Side-chain choices in a minibinder against a Tessaracoccus PKD domain-containing protein

A tryptophan sits in a loop of the target, just beyond a methionine, a leucine and a valine, offering a binder a broad, flat ring. The target is a PKD domain-containing protein from Tessaracoccus, possibly a single domain of it, and the binder has 65 residues and three helices. All structures and binding effects described here are computed, not measured.

Target sequence: MARRLLASIEFQSPEMGMFPKGDSLQHMGLVGWNMWLWAAPSSQLQWGPVTDSISESGITVTLTAEVDSMEWDMGDGTTISCGKGRAWSQQVTGGRNVPSPECGHVYSGDGRYTVTATSNWDVEWSGGGQSGSLPFTLSRDAAVVVGEMQSVNR

Starting binder: RSKLQKDMDKYQEEFYKDMSEKYGDPDPDYSFKDHIQFMYDKGRITEEEYKEYMKIYNKAIKKFQ

Co-folded model of the target and the binder:
């Protein structure tokens, strides 16, 4: 019953927050720059909490699902475990290149990276005198271009 | 770090403040080209530096094309 109830819920990954965005050659990241990472959920299906119930043959099963953490594979061999993180803004940083207080990364080399954000969902259920856990993950990715602005022999 | 990156770091706070005030968006997309142009327009770099920095930017962009 709990697995069927869980499978009926259309959980989604949140939008990936990144600054610099690195999503184009015009807005590429920079080697040595503090990149800020955050999750931008737009619904409870993207981060929770989600609570739902099902009843069959006089037994009711209730489950609660919520993201416990987000893992960021930065594509350069680094993996970072975070909560929601914190959105970069000029208002927060004064425009300065400072580390994120919650979730950040610094690339040491220029390149094209695939960044993968994985939501770790914690799911607890109970009913019919039983209880259990059904954790799962969801992932999404983004391409990030990181440049290095240096003089070279010409 | 190159002189271009050092200059960009030095004037970054001023640049993002100008962008926020000009466009009314406290979270603008970052552009190295816009940054170099800003530094030149504000007299923070010389015309010779502007030309050199634009060459460095264009070369870096070409690396990914």
């Amino acid at each position: 019953m709990a697995r069927r109830l869980l499978a009926s819920i259309e959980f989604q990954s949140p939008e990936m927050g990144m600054f610099p965005k690195g999503d184009s050659l015009q807005h590429m990241g920079l080697v040595g720059w503090n990149m800020w990472l955050w999750a931008a959920p737009s619904s409870q299906l993207q981060w929770g909490p989600v609570t739902d119930s099902i009843s069959e043959s006089g037994i009711t099963v209730t489950l609660t699902a919520e993201v416990d953490s987000m893992e960021w594979d930065m594509g350069d061999g680094t993996t970072i475990s975070c909560g929601k993180g914190r959105a970069w803004s000029q208002q927060v940083t004064g425009g300065r290149n400072v580390p994120s207080p919650e979730c950040g990364h610094v690339y040491s080399g220029d390149g094209r990276y695939t960044v993968t954000a994985t939501s770790n969902w914690d799911v607890e259920w109970s009913g019919g005198g039983q209880s259990g856990s059904l954790p799962f993950t969801l992932s999404r990715d983004a391409a990030v271009v990181v440049g290095e602005m240096q003089s070279v022999n010409r | 770090r190159s002189k271009l990156q050092k200059d960009m770091d030095k004037y970054q706070e001023e640049f993002y403040k100008d962008m926020s005030e000009k466009y009314g968006d406290p979270d603008p997309d970052y552009s190295f080209k816009d940054h170099i142009q800003f530094m030149y327009d504000k007299g923070r770099i010389t015309e010779e530096e502007y030309k050199e920095y634009m060459k460095i930017y264009n070369k870096a962009i070409k690396k990914f094309q």

Each trial mutates the baseline, meaning the best design so far. The first baseline is the starting binder, which cannot be placed reliably on the target.

Trial 1 changes Y to F at position 30, in the loop after the binder's first helix, and predicted affinity stays about level. With or without the hydroxyl, the binder's placement is too uncertain for contacts to be read. The baseline stands.

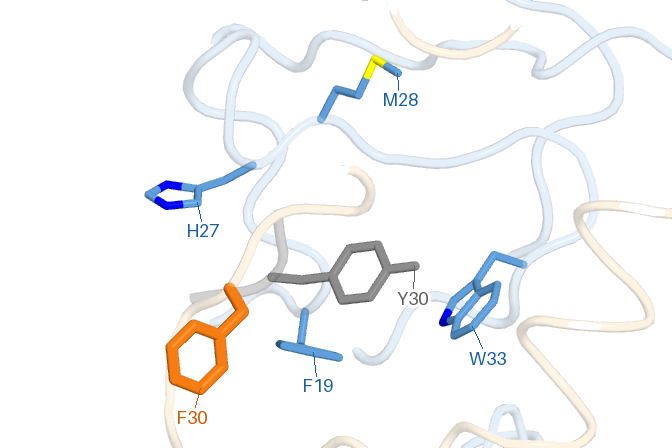
Y (gray) to F (orange) at position 30, with target F19, H27, M28 and W33 in blue. Throughout, dashed lines are the polar contacts of just the one model drawn; a bond that most other predictions lack is treated as absent in the text.

Trial 2 changes P to Y at position 28 and S to M at position 31, with a neutral predicted effect. Two larger side chains in the same loop still leave the binding mode undefined, and neither is kept.

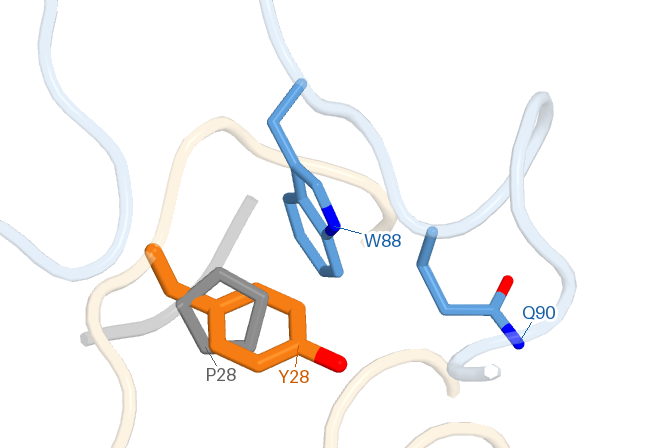
P to Y at position 28, with target W88 and Q90.

Trial 3 changes E to P at position 13, in the first helix, and predicted affinity rises sharply. The binder now takes a definite position, with its P13 grazing target Q90, G94, G95 and R96. Such light contact does not explain the gain, and proline usually disturbs helices, but a compact side chain may let the helix approach this target loop. This variant becomes the baseline.

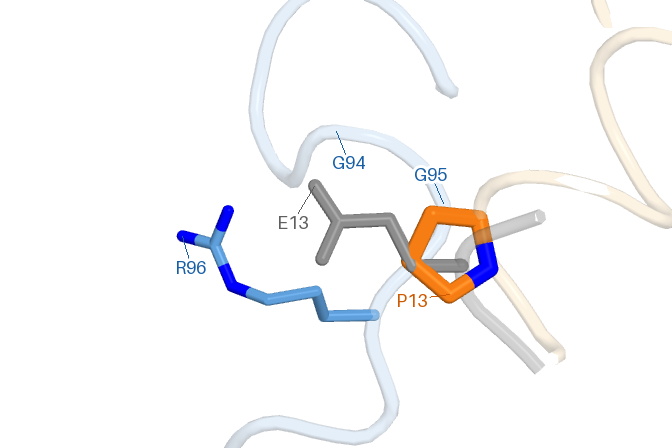
E to P at position 13, with target G94, G95 and R96.

Trial 4 changes K to L at position 63, in the third helix, and the modelled interaction gets much weaker. The lysine forms a salt bridge with target D110, whereas the leucine variant has no dependable placement. The charge pair probably anchors this end of the binder, and lysine stays.

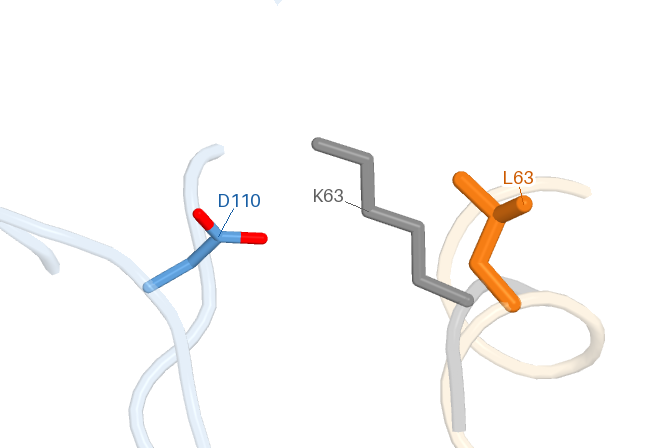
K to L at position 63, with target D110.

Trial 5 changes D to S at loop position 27 and I to M at position 61, in the third helix. Predicted affinity decreases. The aspartate rests against target S89 and hydrogen-bonds to the backbone of target Q90, while serine only brushes target W88. Methionine keeps isoleucine's contacts with target L25 and M28, although binder Y57 loses the latter. The missing hydrogen bond is a plausible cause, but the mutations are not tested separately. Both are dropped.

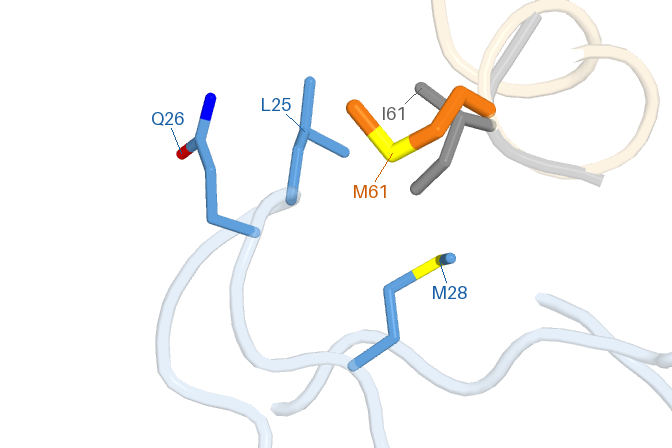
I to M at position 61, with target L25, Q26 and M28.

Trial 6 changes D to Y at position 9 and P to N at position 13, both in the first helix, and the predicted effect is strongly negative. In the baseline, the aspartate hydrogen-bonds to target N97 and the proline lies beside the same loop. The variant cannot be positioned with confidence, and either mutation could be responsible.

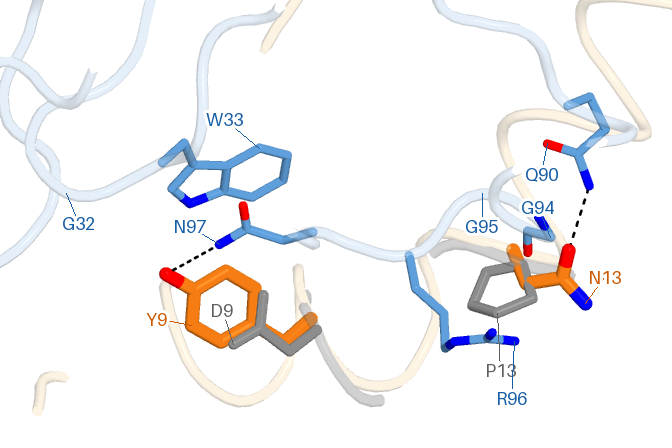
D to Y at position 9 and P to N at position 13, with target W33, G95, R96 and N97.

Trial 7 changes D to L at position 9 and Q to Y at position 12, and predicted affinity falls steeply. Both original residues make hydrogen bonds, the aspartate to target N97 and the glutamine to the backbone of target G95. The glutamine also lies against target W33. Losing these polar groups may be why the variant finds no clear binding mode.

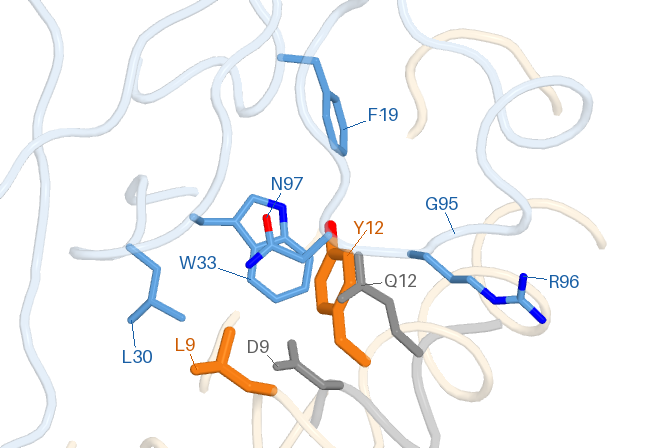
D to L at position 9 and Q to Y at position 12, with target W33, G95 and N97.

Trial 8 changes P to Y at position 13 alone, which is expected to reduce affinity greatly. Proline's light contact with target Q90 and G94 through R96 gives way to an uncertain placement. Glutamate and tyrosine both fare far worse here, suggesting that proline's small size or constrained backbone matters. Proline stays.

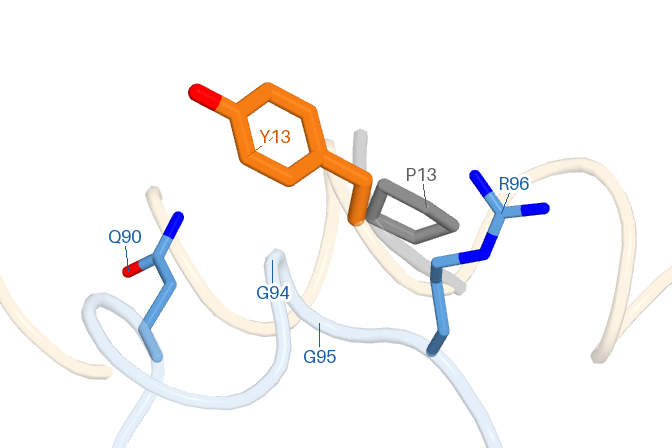
P to Y at position 13, with target Q90, G94, G95 and R96.

Trial 9 changes Q to E at position 12 and Y to F at position 16, a helical turn apart, and the modelled interaction gets weaker. Glutamate still meets target W33 and G95 and adds R96, but the hydrogen bond moves from the target backbone at G95 to that at N97, consistent with exchanging an amide donor for an acceptor. Phenylalanine retains target F19, W88 and G95 but loses Q90. New contacts from binder S31 and F32 to target Q26 and G29, respectively, evidently do not compensate. Neither mutation is kept.

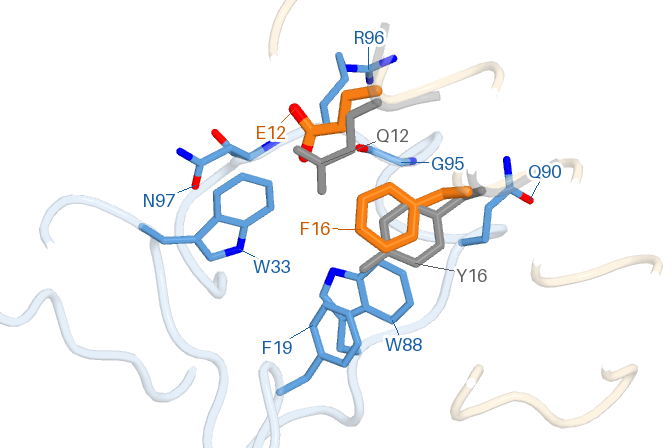
Q to E at position 12 and Y to F at position 16, with target F19, W33, W88, Q90, G95 and N97.

Trial 10 changes Q to T at position 12 and P to Y at loop position 26, and predicted affinity decreases greatly. In the baseline, the glutamine bonds to target G95 and the proline's backbone to target Q90. The variant has no reliable placement. Threonine may be too short, or the loop may need proline's rigidity.

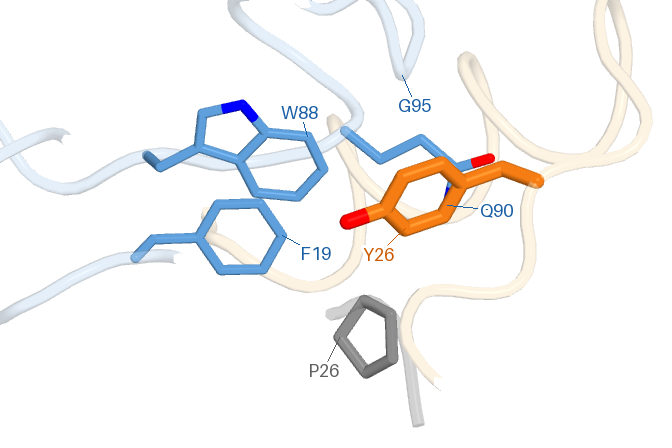
P to Y at position 26, overlaid on the earlier design's pose, with target F19, W88, Q90 and G95.

Trial 11 changes Y to F at position 30, now in the baseline carrying P13, and the predicted effect is strongly positive. Tyrosine touches target F19 and bonds through its backbone to target H27. Phenylalanine lacks that bond but nestles among target F19, P20 and W33, while binder F64 loses target G147. Without a hydroxyl, the ring probably suits this nonpolar patch better. The mutation is kept, and the contrast with trial 1 suggests that it pays only once the binder is seated.

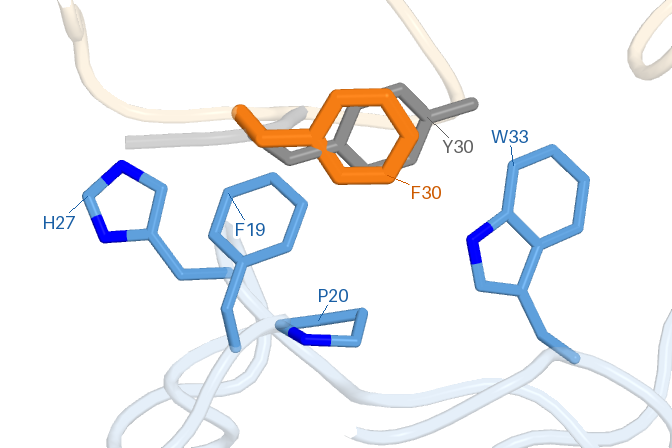
Y to F at position 30, with target F19, P20, H27 and W33.

Trial 12 changes F to L at position 32, in the second helix, and predicted affinity is essentially unchanged. Phenylalanine reaches target M28, L30, W33 and M149, and leucine only the last. Among other shifts, binder D29 trades its salt bridge with target K21 for a hydrogen bond, and binder F30 gains a backbone bond to target H27. Gains and losses may cancel, and the baseline stands.

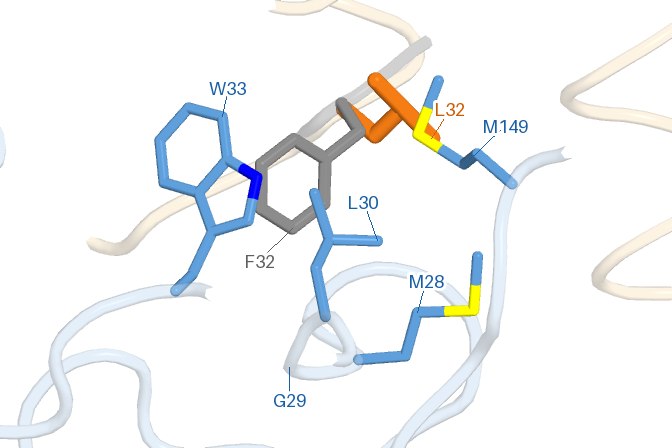
F to L at position 32, with target M28, L30, W33 and M149.

Trial 13 changes Q to E at position 12 alone, and predicted affinity falls sharply. Glutamine lies against target W33, whereas the glutamate variant cannot be placed reliably. The side chains are nearly identical in shape, so the likely cost is a charge beside the tryptophan or the loss of a hydrogen-bond donor. Glutamine stays.

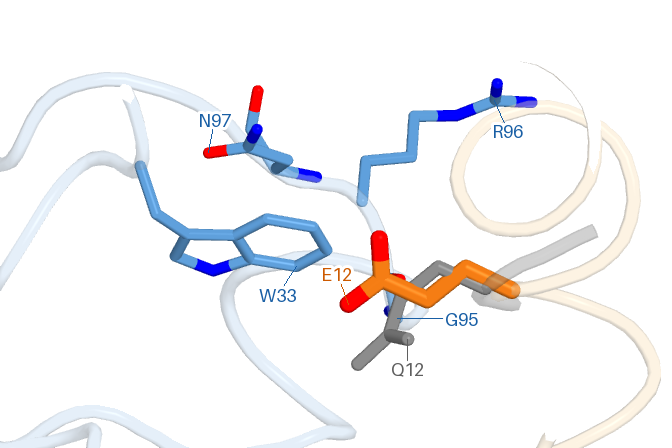
Q to E at position 12, with target W33, G95, R96 and N97.

Trial 14 changes Q to M at position 5, early in the first helix, and is expected to enhance affinity. A hydrogen bond to the backbone of target V31 gives way to packing against target L30 and W33, which a flexible nonpolar chain seems to suit. Binder P13 also settles against target G95, while binder F64 loses a backbone bond to target R112. Methionine joins the baseline.

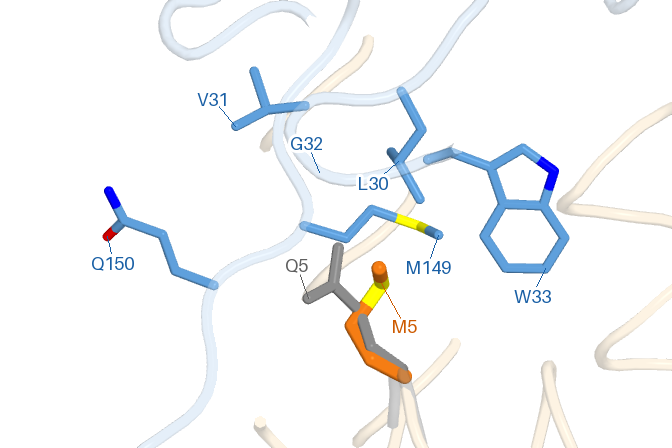
Q to M at position 5, with target L30, V31, W33 and M149.

Trial 15 changes S to A at position 20, in the first helix, and F to V at position 32. Predicted affinity increases. Alanine only skims target Q90, to which serine hydrogen-bonds, and valine keeps target L30 and M149 while releasing M28 and W33. Binder S2 and M5 gain target M149 as binder M8 loses it, binder D9 replaces Q12 against target W33, and the salt bridge to target K21 disappears. The smaller residues may allow a better overall fit, though neither can be credited alone. Both are kept.

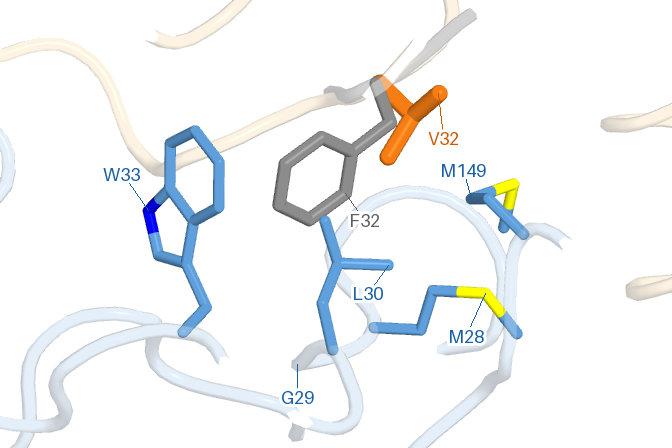
F to V at position 32, with target M28, L30, W33 and M149.

Trial 16 changes Y to G at position 16, and the modelled interaction gets weaker. Tyrosine spans target F19, W88 and Q90, whereas glycine scarcely reaches Q90. Lost aromatic packing and a more flexible helix probably outweigh a new backbone hydrogen bond from binder P13 to target Q90. Tyrosine stays.

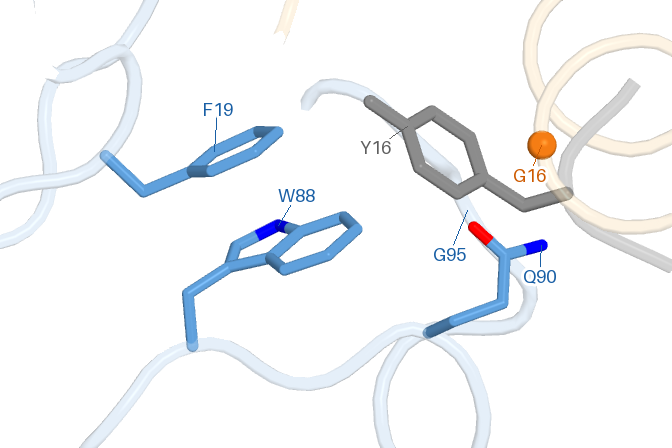
Y to G at position 16, with target F19, W88, Q90 and G95.

The best design is that of trial 15, carrying M5, P13, A20, F30 and V32. Its interface is confidently modelled, and its predicted affinity is far above that of the start.

Final binder: RSKLMKDMDKYQPEFYKDMAEKYGDPDPDFSVKDHIQFMYDKGRITEEEYKEYMKIYNKAIKKFQ

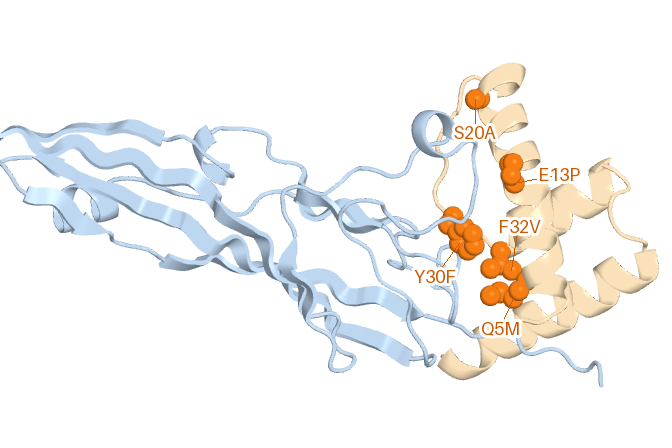
The final complex, with the target pale blue, the binder pale orange and side chains that differ from the start as orange spheres.

The predictions favor nonpolar side chains over the target surface formed by F19, L30, W33 and M149: methionine at binder position 5, phenylalanine at 30 and a hydrophobic residue at 32, where valine does well alongside alanine at 20. Along the target stretch from W88 to N97, they favor binder glutamine at 12, proline at 13 and tyrosine at 16. Binder D9, P26 and D27 also appear worth keeping, although each is changed only in a pair. In the third helix, binder K63 pairs with target D110, while binder I61 and the untested F64 cover target L25 and M28. The predictions disfavor glutamate at binder position 12, glutamate or tyrosine at 13, glycine at 16, a ring hydroxyl at 30 and a nonpolar replacement for the charge at 63.